Minibinder variants against an anti-sigma factor antagonist

The target is an anti-sigma factor antagonist from Actinomycetes.

Target sequence: MNLNVSTHAHHAVVRPEGRLTASGAPRLKQAIKKLIDDGNPRIVVDLAQTEFIDSSGLGALIGGLKAARLAEGDLRLAAASDSVKSVLKLTSLDRVLRDHPTVEAAFGDG

Starting binder sequence: SLNLFDFLDEVMPKEEFKKNRREIRRLARRMIREERRENVPDDPFVKKESLAAFLKWVDERDEKIRAQ

Here is the predicted structure of the unmutated complex.
């Protein structure tokens, strides 16, 4: 799994590329923690290149969400595939990890 | 680190679980199959959760609902 990270004026973007599973979830968690520690608690996880997610990946997203909210930010999702959206819906995690159509839309209204 | 399955117990309503239990179980089995296809290293962070953990959670929740 490759991981692309960028920072912008009001948020940061993390893009996991490939499979968000046990082999990649720790790297995502560490990147989110570092962003928050560096003062970027408003985080978009860009799922446009994420092919699959399992329980380890979901755990990283939930852990990241809670850490971002504790730092008075938020963690939001963007561009999830139909497969990833189905996982979120079946687990009811779409109630807390809302997917947005684009990275730009994720924090579009604040 | 917060436990994903404790969080699922809070956010997934029992009625949604009942409605979707077949699909949820199928998802859990797919996750096991996909983990077996990966050459997952012996990572202490994911050892117990990377093998059948979601399927175990599904079976335990199913049992709790039937015991009501």
């Amino acid at each position: 799994m490759n991981l692309n990270v960028s920072t912008h004026a009001h948020h940061a973007v993390v893009r996991p590329e490939g499979r968000l599973t046990a082999s990649g979830a720790p790297r995502l968690k560490q990147a989110i923690k570092k962003l928050i520690d560096d003062g970027n608690p408003r985080i978009v996880v860009d799922l446009a290149q994420t092919e699959f997610i399992d329980s380890s990946g979901l755990g990283a997203l939930i852990g990241g969400l809670k850490a971002a909210r504790l730092a008075e930010g938020d963690l939001r999702l963007a561009a999830a595939s139909d497969s990833v959206k189905s996982v979120l819906k079946l687990t009811s995690l779409d109630r807390v990890l809302r997917d947005h159509p684009t990275v730009e839309a994720a924090f579009g209204d604040g | 680190s917060l436990n994903l399955f404790d969080f699922l117990d809070e956010v997934m309503p029992k009625e949604e679980f009942k409605k979707n239990r077949r699909e949820i179980r199928r998802l859990a089995r797919r996750m096991i199959r996909e983990e077996r296809r990966e050459n997952v290293p012996d990572d202490p962070f994911v050892k117990k959760e990377s093998l059948a953990a979601f399927l175990k959670w599904v079976d335990e929740r199913d049992e709790k609902i039937r015991a009501q």

All structures and binding effects described here are inferred by computation rather than observed.

Mutant 1. The starting binder, our first template, receives p.Ile24Leu + p.Glu49His. Ile24 rests on target Leu90, while Glu49 has no steady partner. Once both are introduced, the predicted interaction strengthens, and this mutant becomes the template. Leu24 stays on Leu90, and His49 lies against target Gly59, its backbone hydrogen-bonding to target Ser55. A flat ring may suit the surface that glycine leaves exposed, though neither substitution can claim the gain alone.

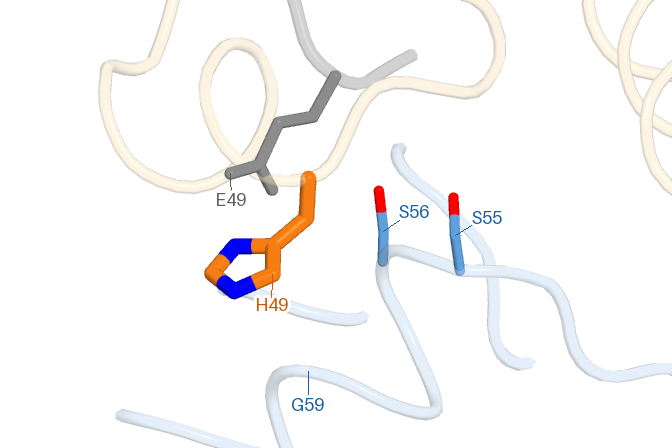
Binder p.Glu49His beside target Ser55, Ser56 and Gly59, with the old side chain gray, the new one orange and target residues blue. Here and below, any dashes link polar atoms that lie close in one sampled model; the text goes by what most predictions agree on, which may be fewer bonds.

Mutant 2. In p.Glu38Tyr + p.Val40Ala, both sites lie in a loop. Glu38 forms a salt bridge with target Arg19 and hydrogen bonds with Thr21 and Ser23; Val40 grazes target Ala22. In this binder, the pair reduces predicted binding. Tyr38 only brushes Arg19, and Ala40 remains marginal, so the likely cost is losing polar contacts with little in return.

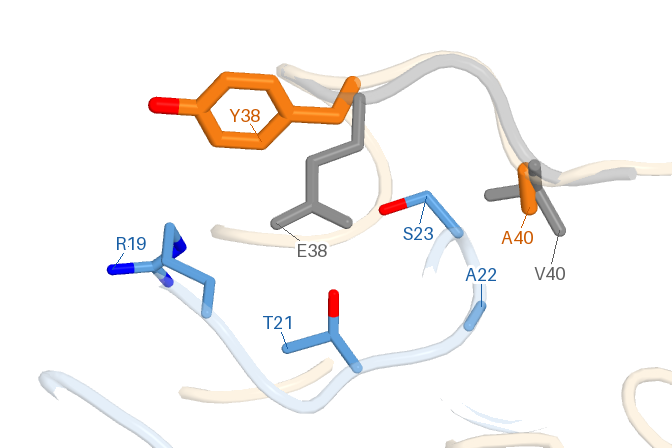
Binder p.Glu38Tyr + p.Val40Ala near target Arg19, Thr21, Ala22 and Ser23.

Mutant 3. Next, p.Leu24Tyr + p.His49Ser replaces the leucine on target Leu90 and the histidine at target Ser55 and Gly59. With these in place, the binder is predicted to fall far short of the template. No reliable pose emerges, so crowding by tyrosine and loss of histidine packing are only guesses.

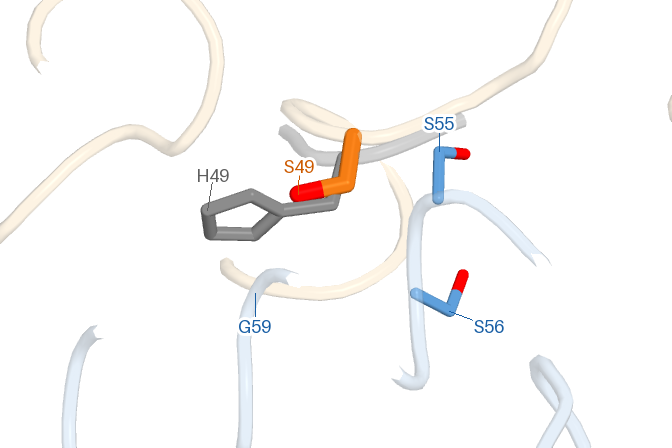
Binder p.His49Ser with target Ser55, Ser56 and Gly59.

Mutant 4. The pair p.Leu4Ile + p.Pro13Gln alters a first-helix leucine touching target Ser55 and Leu58, and a loop proline against target Arg95. The computed call is that binding is down. Ile4 now meets target Leu58 and Gly59, while Gln13 hardly reaches Arg95. Either the different branching or a looser loop could be responsible.

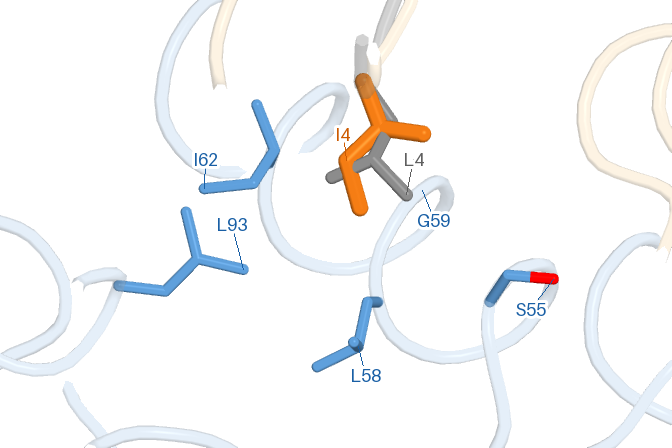
Binder p.Leu4Ile among target Ser55, Leu58, Gly59, Ile62 and Leu93.

Mutant 5. In p.Val11Ser + p.Phe45Ser, the valine being replaced skims target Ser92, Leu93, Arg95 and Val96, and the third-helix phenylalanine sits on target Lys29, Gly59 and Ala60. The modelled effect on binding is severely detrimental. The binder cannot be placed with confidence. Serine probably cannot stand in for the ring, although position 11 may contribute.

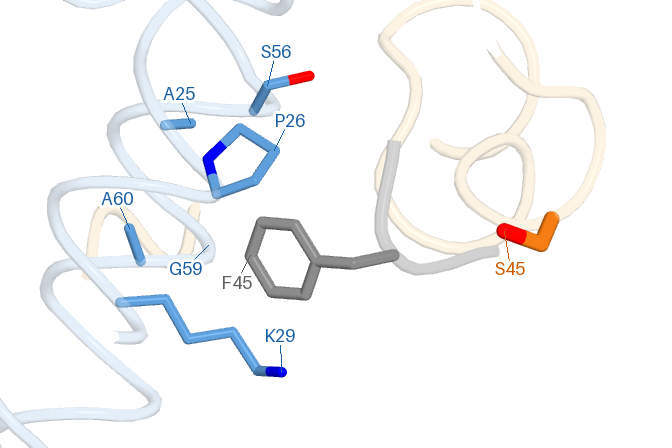
Binder p.Phe45Ser, overlaid on the template's pose, near target Lys29, Gly59 and Ala60.

Mutant 6. With p.Leu24Ile + p.Pro41Tyr, the changes fall on the leucine contacting target Leu90 and a loop proline on target Ala22 and Ser23. If the binder undergoes both, its complex is expected to form less readily. Ile24 keeps Leu90, but Tyr41 finds no lasting partner and binder Asp43 leaves target Pro26, which suggests a disturbed loop.

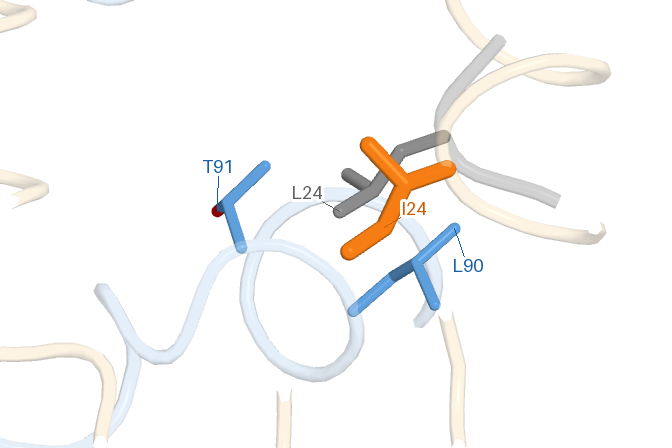
Binder p.Leu24Ile beside target Leu90 and Thr91.

Mutant 7. The substitutions p.Phe5Leu + p.Glu38Gln remove a ring that grazes target Ser55 and the charge paired with target Arg19. Once they are introduced, the modelled interaction weakens. Leu5 makes no steady contact, and Gln38 keeps only the hydrogen bond to target Thr21. Binder Phe54 also comes off Ser55, so uncompensated losses at either site may matter.

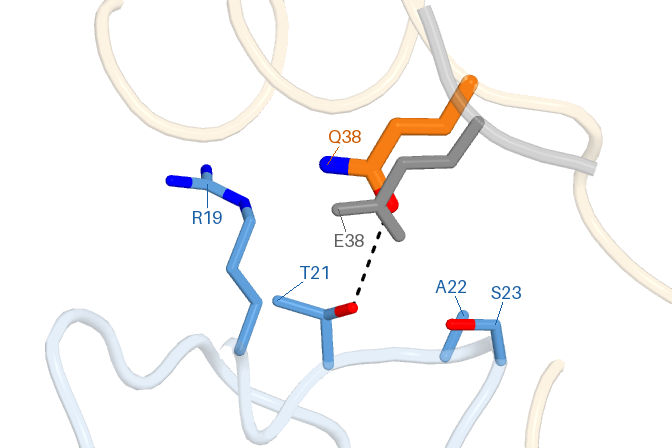
Binder p.Glu38Gln with target Arg19, Thr21, Ala22 and Ser23.

Mutant 8. In p.Phe7Ile + p.Asn20Phe, the outgoing first-helix phenylalanine nestles among target Ile62, Leu93 and Val96, and the second-helix asparagine touches target Leu90. In this binder, the pair sharply reduces predicted binding. The pose is too uncertain to read, but isoleucine may underfill that hydrophobic patch, or Phe20 may crowd Leu90.

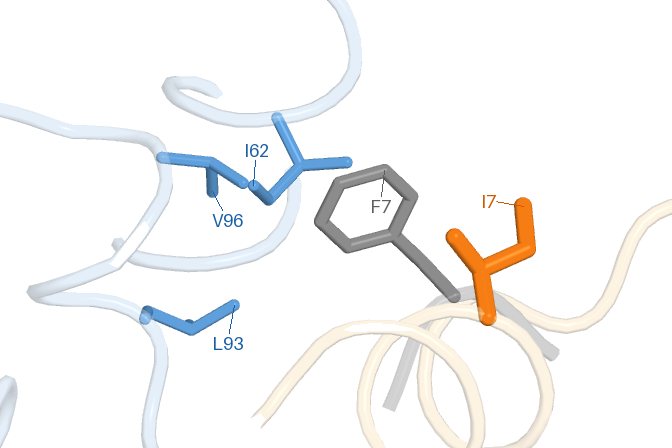
Binder p.Phe7Ile, overlaid on the template's pose, with target Ile62, Leu93 and Val96.

Mutant 9. Both sites of p.Val46Phe + p.His49Phe are in the third helix, where Val46 touches target Ala22 and Pro26, and His49 meets target Ser55 and Gly59. With both phenylalanines in place, the binder is predicted to underperform the template. Phe46 spreads across target Ala25, Pro26, Lys29, Ser56 and Ala60, and Phe49 keeps the histidine's partners. However, binder Glu38 loses its salt bridge and Asp43 leaves Pro26, so the added bulk may displace the neighbouring loop.

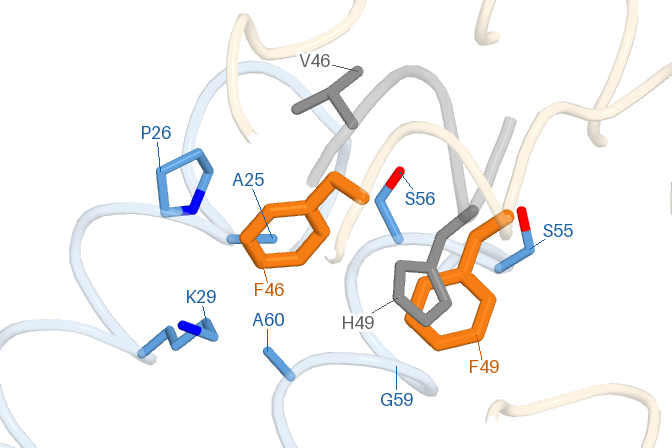
Binder p.Val46Phe + p.His49Phe against target Pro26, Lys29, Ser55, Ser56 and Gly59.

Mutant 10. Here p.Val46Leu + p.Phe54Thr changes the valine on target Ala22 and Pro26 and a fourth-helix ring on target Ser55. The prediction is that binding is down. Leu46 keeps the same partners and Thr54 hydrogen-bonds to Ser55, but binder Pro41 and Asp43 lose their target contacts. A larger residue at 46 may again shift the loop, or the lost ring may matter.

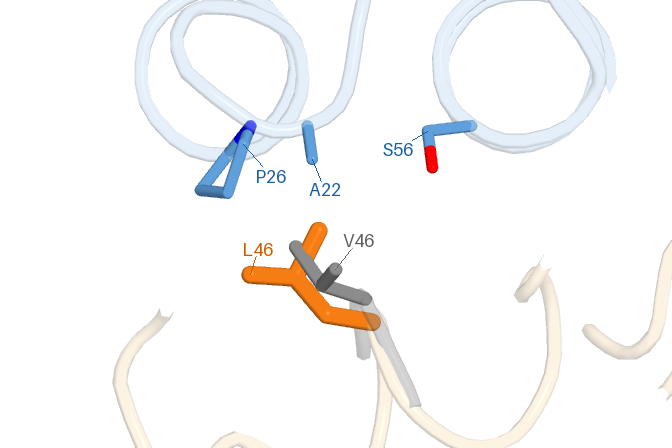
Binder p.Val46Leu near target Ala22, Pro26 and Ser56.

Mutant 11. In p.Leu2Phe + p.Glu34Arg, the leucine near the N-terminus only brushes target Lys66, while the second-helix glutamate touches target Phe52 and forms a salt bridge with Arg19. The computed effect on binding is favorable, and this becomes the template. Phe2 lies across target Gly59, Ile62, Gly63 and Lys66, and binder Leu4 gains Gly59 and Ile62. Arg34 keeps Phe52 but puts like charge near Arg19. Aromatic packing over the glycines plausibly outweighs that repulsion, though the substitutions are not tested separately.

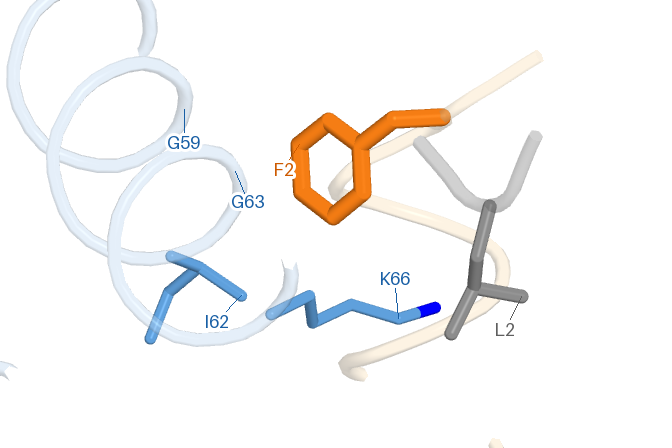
Binder p.Leu2Phe with target Gly59, Ile62, Gly63 and Lys66.

Mutant 12. The pair p.Asp43Met + p.Phe45Val replaces a loop aspartate on target Pro26 and the ring on target Lys29, Gly59 and Ala60. With these changes, the complex is expected to form far less readily. Met43 still touches Pro26, but Val45 scarcely reaches Lys29. Hydrophobicity without the ring's size and shape seems insufficient here.

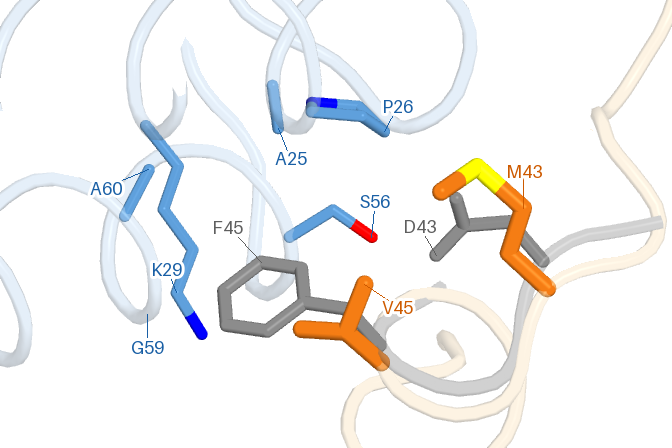
Binder p.Asp43Met + p.Phe45Val near target Pro26, Lys29, Gly59 and Ala60.

Mutant 13. Next, p.Pro41Phe + p.His49Lys alters the proline on target Ala22 and Ser23 and the histidine whose backbone bonds to target Ser55. Once both are introduced, the predicted interaction weakens greatly. There is no dependable pose, so contacts cannot explain the drop.

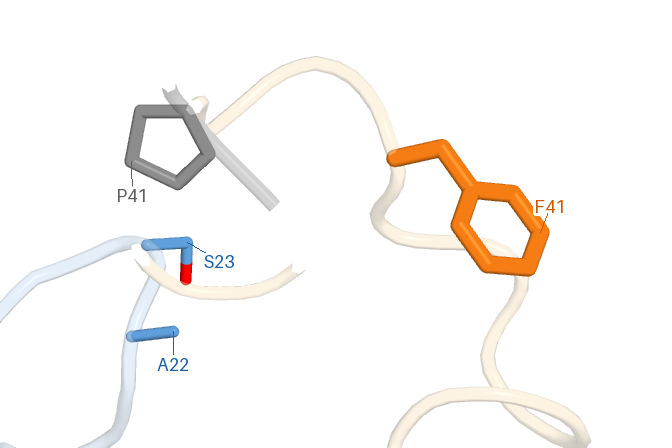
Binder p.Pro41Phe, overlaid on the template's pose, beside target Ala22 and Ser23.

Mutant 14. In p.Phe7Ile + p.Ala53Ser, the template's Phe7 contacts target Ile62, Lys66, Leu93 and Val96, while its fourth-helix Ala53 has no steady partner. In this binder, the pair lowers modelled binding. Ile7 retains only Ile62 and Lys66, and Ser53 stays unengaged. Losing reach toward Leu93 and Val96 is the likeliest cause.

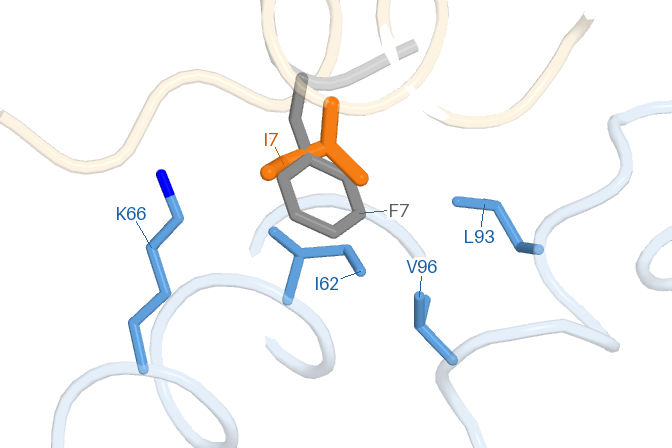
Binder p.Phe7Ile among target Ile62, Lys66, Leu93 and Val96.

Mutant 15. The substitutions p.Pro13Tyr + p.Phe45Tyr affect the proline against target Arg95 and the ring on target Lys29, Gly59 and Ala60. With both tyrosines in place, the binder is predicted to trail the template by a wide margin. Its placement is unresolved. The added hydroxyl at 45 may be hard to bury, or the loop may need proline's rigidity.

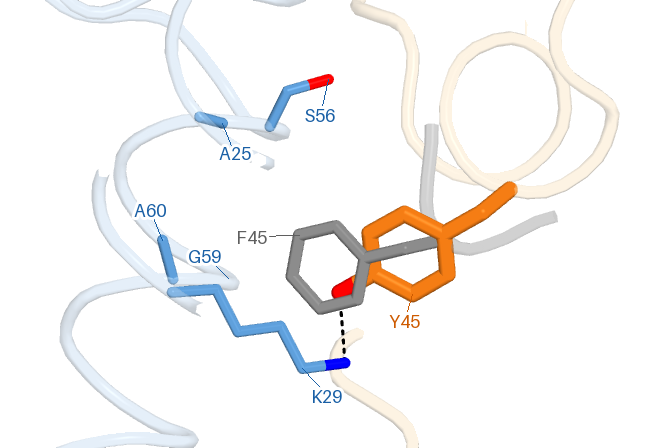
Binder p.Phe45Tyr with target Ala25, Lys29, Ser56, Gly59 and Ala60.

Mutant 16. With p.Glu38Lys + p.Leu51Ala, the charge reverses at a residue bonded to target Arg19 and Thr21, and a fourth-helix leucine against target Asp54 shrinks. The computed call is that binding is up substantially, and both substitutions are kept. Lys38 has no steady partner, but the Ala51 backbone hydrogen-bonds to target Ser55. Binder His49 gains backbone hydrogen bonds to target Ser56, and binder Met31 meets Ser55. Trimming the leucine may let the main chain approach these serines, more than repaying the lost salt bridge, although a contribution from the lysine cannot be excluded.

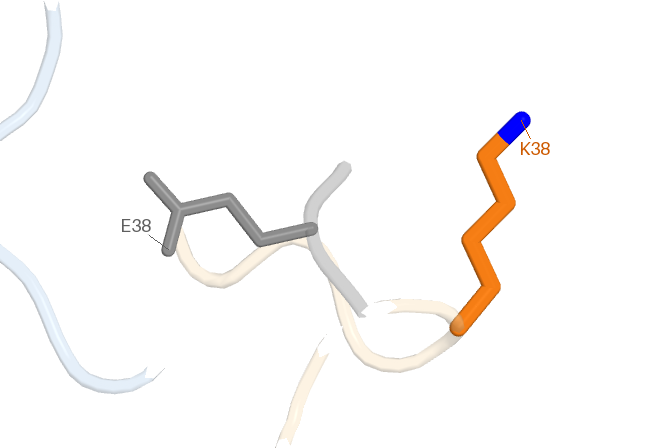
Binder p.Glu38Lys, with the old binder overlaid on the new pose and no target residue near enough to draw.

Mutant 16 is the best design overall, with predicted binding far better than the start. It carries p.Leu2Phe + p.Ile24Leu + p.Glu34Arg + p.Glu38Lys + p.Glu49His + p.Leu51Ala.

Final binder sequence: SFNLFDFLDEVMPKEEFKKNRRELRRLARRMIRRERRKNVPDDPFVKKHSAAAFLKWVDERDEKIRAQ

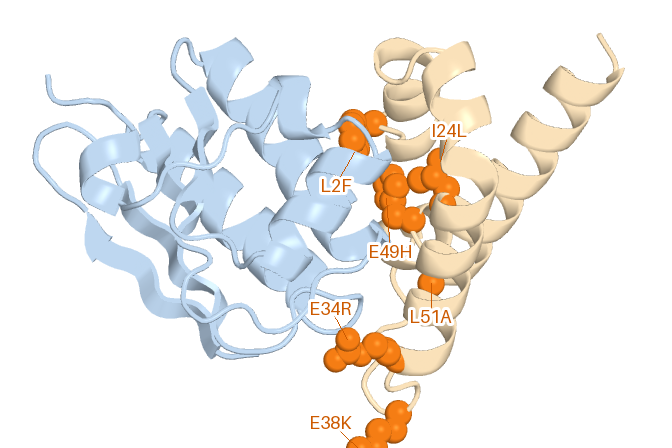
The final complex, with the target pale blue, the binder pale orange and side chains that differ from the start as orange spheres.

The predictions favor a binder that covers the target's nonpolar helical surface with well-fitted side chains: Phe2 over target Gly59 and Gly63, Leu4 on Leu58 and Ile62, Phe7 among Ile62, Leu93 and Val96, and Phe45 on Lys29, Gly59 and Ala60. Binder Leu24 and Leu27 cover target Leu90. They also favor histidine at binder position 49 and a small residue at 51, where the backbone hydrogen-bonds to target Ser55 and Ser56. Salt bridges to target Arg19 appear expendable when contacts improve elsewhere.

Because the substitutions come in pairs, advice on any single position is tentative. On the binder, the predictions argue against shrinking Phe7, replacing Phe45 even with tyrosine, enlarging Val46, exchanging His49, or giving up the loop prolines at 13 and 41.